# Editing an Antibody Fv Against a Stress-Response A/B Barrel Protein

The target is a stress-response A/B barrel domain-containing protein from Frondihabitans.

Target sequence: MTVKHIVIWKVAAADENERAAAIARIQGLLTSLVGQIDTIQSLTVGVNGIWPEKNADVTIVADFADFEGLETYQNDPRHLEVAGEIRALVSERTSIDYEY

Starting Fv, numbered sequentially along each chain: VH: DVQLQESGPSLVKPSQTLSLTCSVTGDSDTDTLWSWIRKFPGNRLEYMGYVRNKDNIYYNPSLKSRISITRDTSKNQYYLDLNSVTTEDTATYYCANLEKNYWGQGTLVTVSA VL: DIVLTQSPATLSVTPGNSVSLSCRASQSVNIWFHWYQQKSHESPRLLIKYITDRVSGIPSRFSGSGSGTDFTLSINSVETEDFGMYFCQQRNNLPTTFGGGTKLEIK

In silico complex, binder last:
Amino acid sequence: MTVKHIVIWKVAAADENERAAAIARIQGLLTSLVGQIDTIQSLTVGVNGIWPEKNADVTIVADFADFEGLETYQNDPRHLEVAGEIRALVSERTSIDYEY
Amino acid sequence: DVQLQESGPSLVKPSQTLSLTCSVTGDSDTDTLWSWIRKFPGNRLEYMGYVRNKDNIYYNPSLKSRISITRDTSKNQYYLDLNSVTTEDTATYYCANLEKNYWGQGTLVTVSA
Amino acid sequence: DIVLTQSPATLSVTPGNSVSLSCRASQSVNIWFHWYQQKSHESPRLLIKYITDRVSGIPSRFSGSGSGTDFTLSINSVETEDFGMYFCQQRNNLPTTFGGGTKLEIK
């Protein structure tokens, strides 16, 4: 069994340059966790490419072996710091976690 | 504004337990890391550990089983206990939240007979 | 533990001149590298987080650079309030560790 972890964010900034900077910052923070937290089987970061008024801005798609591995990731101090940094940059967050 | 304030004794005798309190005002976040850090004479900084909640606590292995860090969310306080102190534990002790960039003023604790 | 080695131990500078402070990690710390300033009788003050990101309220004369294991804090046109201790910090591995410090003093 594998657990899929998906999170989608909308950045809070309205200015286009500030939005681009926030998106790049979120991407850099999330990708820095790859290879640092052993329970991550895969982790990719997606940036919205079309319909910015309608769509969210950034997503993470990650795989873990099980929900225990996901929980270990969620509790890692580096993840907690990244989550805090992202929380300051976004207005919306949606997530889903499922086995497949 | 957020303020962290260390309190406790400034003098502790060898073999006793050093006990400090960090009082936090202006932020009551329960999902972040609350740390203790000390600075020795000679400017060496040592990270001692953190508490997030009862199931997520870290202690620097250099302090082994001598250290305990606990939290009381109802008082918005967290605590350091360091057992069996020696003169080598003389330092300025800081409470801190590194992710949020909060630091207390620091309190000098001298271990002396 | 990851060892951070700062050099030089002391840096004497005339106000108005520029300086660079070096910090070297014993192994890669990815982006989890930060710079602090500490003046006498004060708590550490975060200057730069994540190698290059200047904290809000920190003057633009401070900048950070480097990657992996080799990092530099640059202070362009040093001012009298800049004198004091500077520490690097890594948070890639527990325990978090700090460098031994560089003292910036008036020449």

All structures and binding outcomes here are computed predictions, and none comes from an experiment.

## VL Y50K

In the starting design, the first parent sequence, VL Y50 of CDR-L2 rests against target R25, L29, E81 and E85 and hydrogen-bonds to E81. With lysine there, predicted binding is weaker, and no reliable pose emerges. A flexible chain probably cannot replace the ring's broad surface, even with acidic partners nearby.

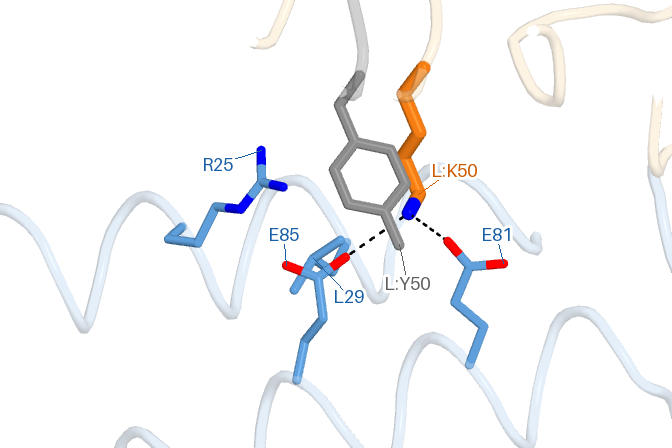
VL Y50K beside target R25, L29, E81 and E85, with the old side chain gray, the new one orange and target residues blue. Dashes in these pictures mark polar contacts in a single prediction; a bond that most other predictions lack is treated as absent in the text.

## VL R91G

VL R91, in CDR-L3, forms a salt bridge with target E81. Changing it to glycine has a negative predicted effect and leaves the placement of the Fv uncertain. With the side chain gone, E81 presumably loses its countercharge.

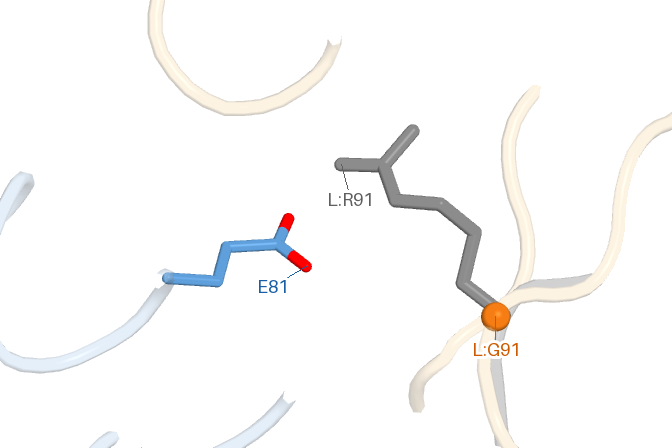
VL R91G with target E81.

## VH L33P

This design puts proline in CDR-H1, where VH L33 lies against target P77 and L80. Predicted binding weakens, and the complex cannot be modelled with confidence. Proline has less reach than leucine and may also constrain the backbone unfavorably.

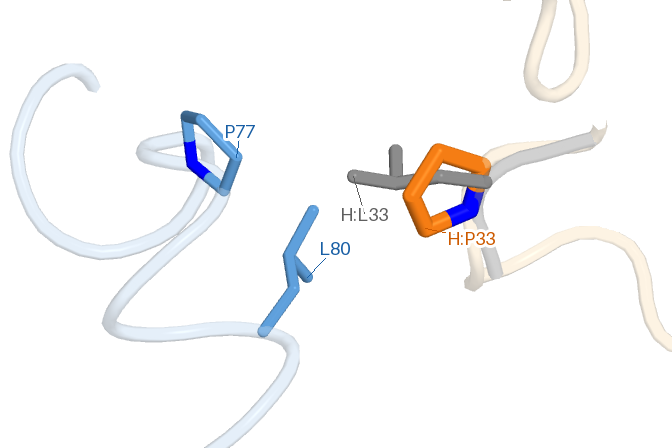
VH L33P laid onto the parent sequence's pose, near target P77 and L80.

## VL R91Y

Tyrosine now replaces VL R91, the salt-bridge partner of target E81. The predicted effect is negative, with no dependable pose. Since neither glycine nor a bulky polar ring substitutes, arginine's charge is probably what matters.

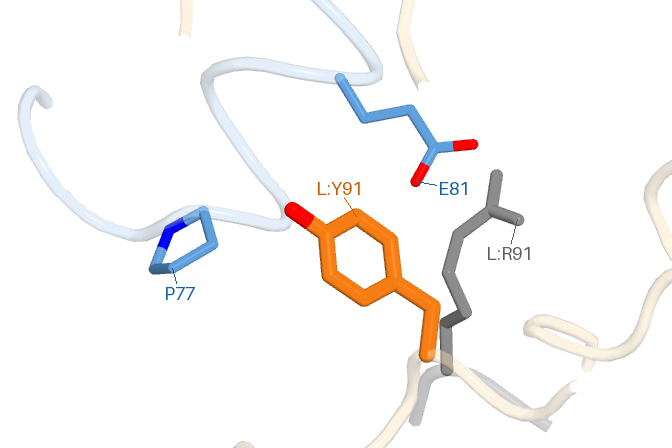
VL R91Y near target P77 and E81.

## VL K49Y

VL K49 is a framework residue, yet it reaches target E85 through a salt bridge. Tyrosine in its place gives weaker predicted binding and an unresolved binding mode. The likely cost is the ion pair, which a neutral ring cannot form.

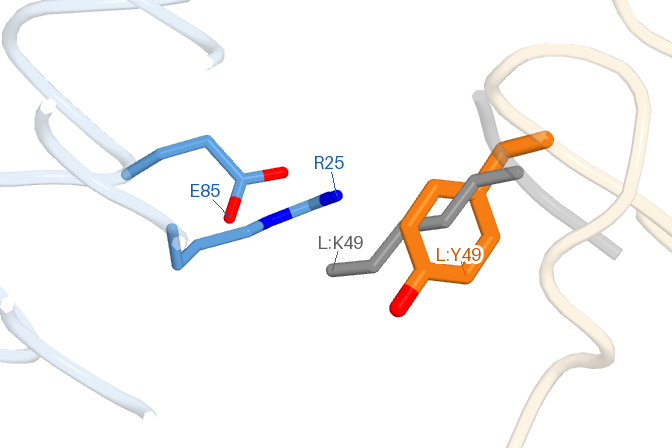
VL K49Y near target R25 and E85.

## VH L33A

Alanine trims VH L33, which touches target P77 and L80, to a methyl group. The design is predicted to bind more weakly, and its orientation is unclear. Like proline, alanine is probably too short to cover this nonpolar patch.

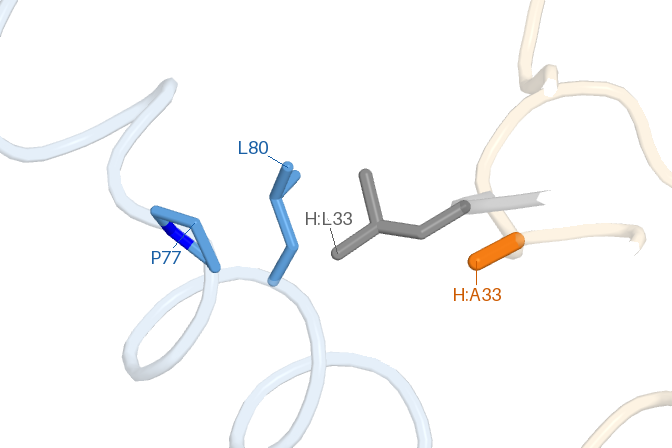
VH L33A with target P77 and L80.

## VL W32F

VL W32 of CDR-L1 lies against target R78, E81 and V82. With phenylalanine, predicted binding is stronger, and the edit enters the parent sequence.

The smaller ring keeps R78 and V82. VL K49 now also packs against target E85, though it approaches the like-charged target R25. Phenylalanine may let the surfaces settle together more easily, but the contacts offer no clear explanation.

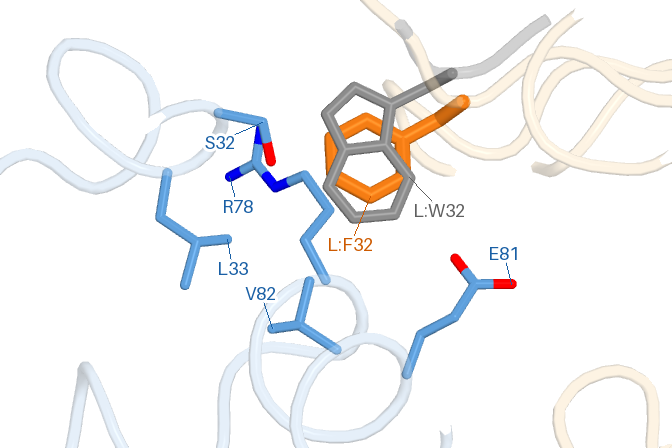
VL W32F among target S32, L33, R78, E81 and V82.

## VH E99Q

VH E99, in CDR-H3, presses against target E81, placing acid beside acid. Glutamine keeps the shape and removes the charge. The predicted effect is strongly positive, so this edit joins VL W32F in the parent sequence.

VH Q99 still touches E81, reaches target G84 and hydrogen-bonds to target E85, while VL I31 picks up target L29. Contacts fade between VH Y50 and target P77, VH R52 and target N75, and VL N92 and target R78. Trading repulsion for a hydrogen-bond donor probably outweighs these losses.

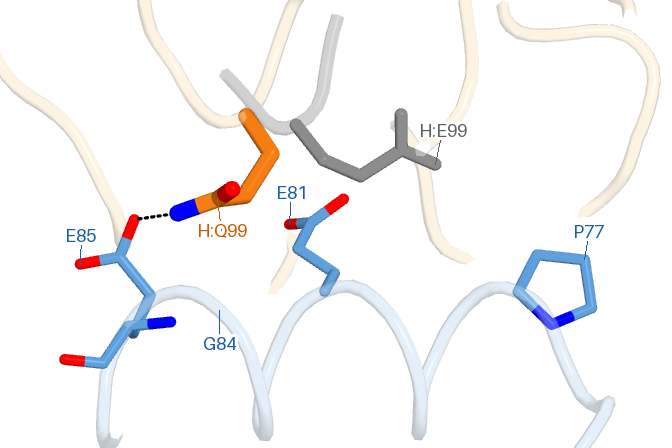
VH E99Q with target P77, E81, G84 and E85.

## VL Y50R

In the current parent sequence, VL Y50 leans on target E81 and E85 and hydrogen-bonds to E81. Arginine here makes predicted binding much weaker.

VL R50 forms salt bridges with both glutamates and touches target L29, but it also sits near the positive target R25. VH Q99 loses its hold on target G84 and E85, although some contacts return elsewhere. As the lysine edit suggests, positive charge seems a poor exchange for the ring.

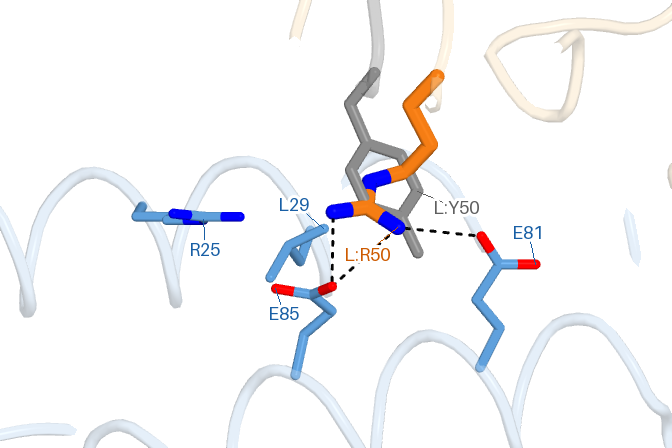
VL Y50R among target R25, L29, E81 and E85.

## VH R52S

VH R52, in CDR-H2, hydrogen-bonds to target N75 and rests on target L80. Shortening it to serine has a negative predicted effect.

Serine makes no lasting contact with the target, and VH Q99 again lets go of target G84 and E85. The side chain is probably too small to span the gap to L80.

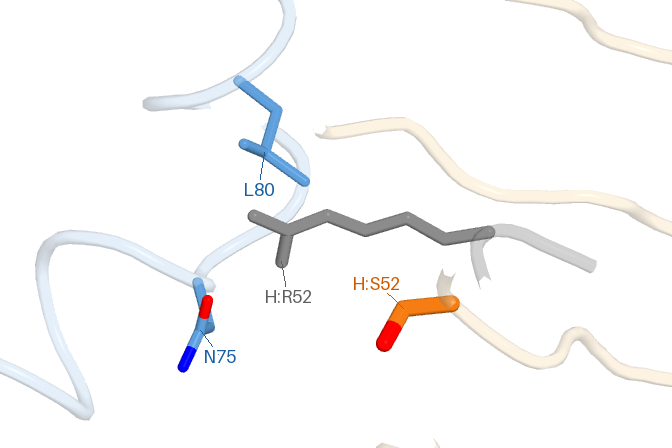
VH R52S near target N75 and L80.

## VH R52Y

This design exchanges VH R52, with its contacts to target N75 and L80, for tyrosine. Predicted binding strengthens, and the parent sequence takes on the edit.

VH Y52 packs against L80 without the hydrogen bond to N75. VH Y50 regains target P77, and VH D31 engages target R87 through a salt bridge and a backbone hydrogen bond. Taken with serine, this suggests that covering L80 matters more than arginine's charge or hydrogen bond.

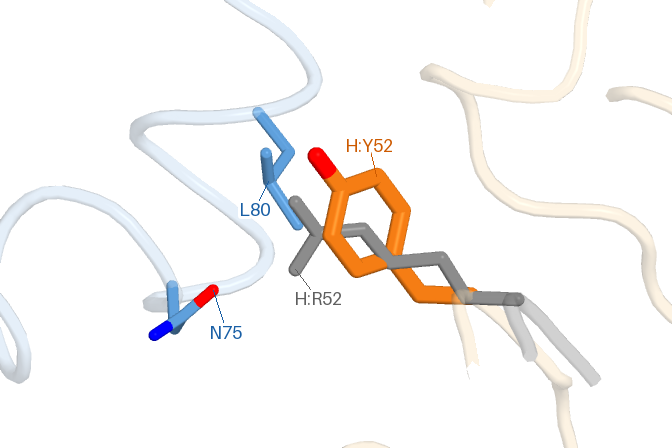
VH R52Y near target N75 and L80.

## VH L33I

VH L33, which at this stage touches target P77, becomes its isomer isoleucine. Predicted binding is essentially unchanged, and the parent sequence keeps leucine.

Isoleucine reaches both P77 and target L80, while VL F32 slips off target S32. Alongside alanine and proline, the result suggests that this position needs nonpolar bulk but tolerates different branching.

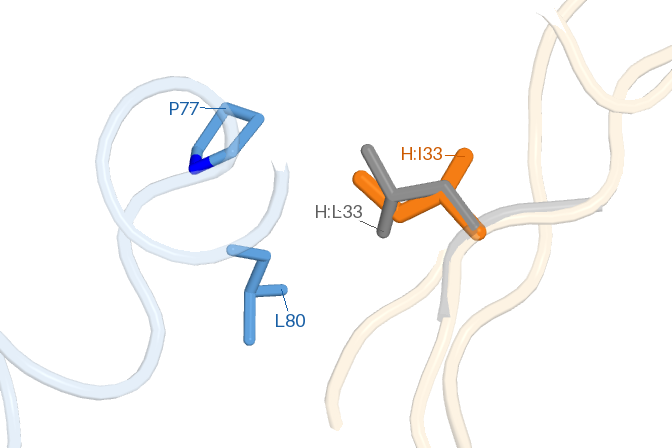
VH L33I with target P77 and L80.

## VL N30T

VL N30 of CDR-L1 hydrogen-bonds to the backbone of target S32. The predicted effect of threonine is neutral, so the edit is not carried forward.

VL T30 gives up that bond and touches target Q36, and VL F32 loses contact with S32. Either the changes offset each other or this position contributes little.

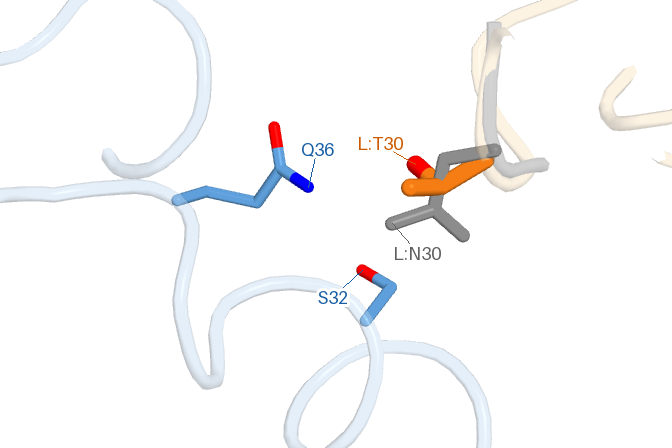
VL N30T near target S32 and Q36.

## VL Y50L

Leucine replaces VL Y50, which spans target R25, L29, E81 and E85 and hydrogen-bonds to E81. The outcome is a large drop in predicted binding.

Leucine touches only the glutamates and cannot hydrogen-bond to them, although VL H34 now bonds to E81. Farther away, VH D31 releases target R87, and VH N56 loses its bond to the backbone of target N75. Across lysine, arginine and leucine, the likely missing feature is a broad ring with a hydroxyl.

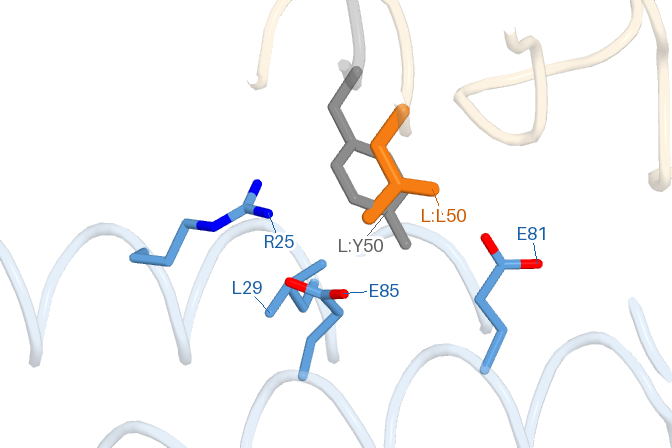
VL Y50L among target R25, L29, E81 and E85.

## VH Q99L

VH Q99 lies along target E81, G84 and E85 and hydrogen-bonds to E85. With leucine in its place, predicted binding is far weaker.

VH L99 retains only E81. VH D31 loses its backbone hydrogen bond to target R87, while VH D29 gains a salt bridge there. Leucine is as uncharged as glutamine, so removing the original acid appears insufficient: the amide's hydrogen bonding probably matters too.

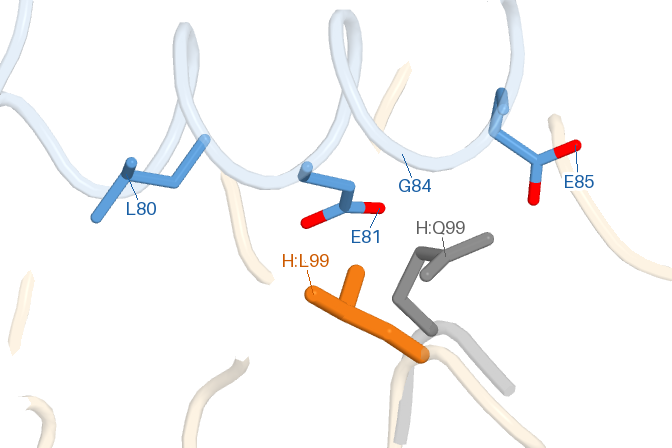
VH Q99L with target L80, E81, G84 and E85.

## The resulting Fv

The best design combines VL W32F, VH E99Q and VH R52Y. Its predicted binding is far stronger than that of the starting Fv, and its interface is modelled with confidence.

Final sequence: VH: DVQLQESGPSLVKPSQTLSLTCSVTGDSDTDTLWSWIRKFPGNRLEYMGYVYNKDNIYYNPSLKSRISITRDTSKNQYYLDLNSVTTEDTATYYCANLQKNYWGQGTLVTVSA VL: DIVLTQSPATLSVTPGNSVSLSCRASQSVNIFFHWYQQKSHESPRLLIKYITDRVSGIPSRFSGSGSGTDFTLSINSVETEDFGMYFCQQRNNLPTTFGGGTKLEIK

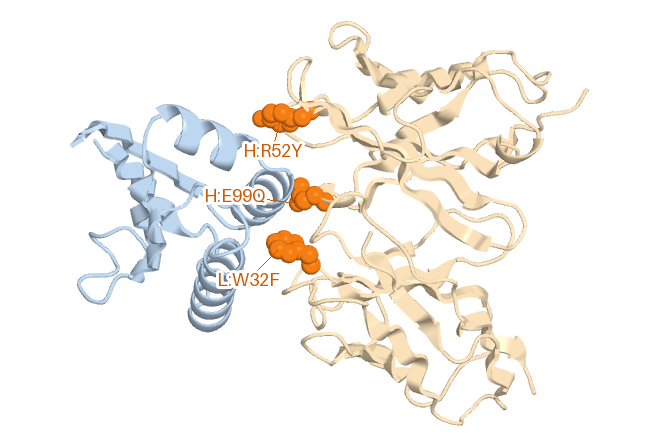
The whole final complex, with the target pale blue, the Fv pale orange and the side chains that differ from the start as orange spheres.

## What this target wants from a binder

The predictions favor a binder organized around the helical face bearing target E81 and E85. These acids are served by positive side chains at VL R91 and VL K49, a neutral amide at VH Q99, and the ring and hydroxyl of VL Y50, which also covers target R25 and L29.

Target P77 and L80 favor nonpolar bulk: leucine or isoleucine at VH position 33 and tyrosine at VH position 52. Against target R78 and V82, phenylalanine is preferred to tryptophan at VL position 32. VL position 30 accepts asparagine or threonine.

The predictions argue against an acid or leucine at VH position 99, small side chains beside target P77 and L80, and removing either salt bridge to the glutamates. They also disfavor trading VL Y50 for a positive or aliphatic side chain, even when the replacement makes new salt bridges.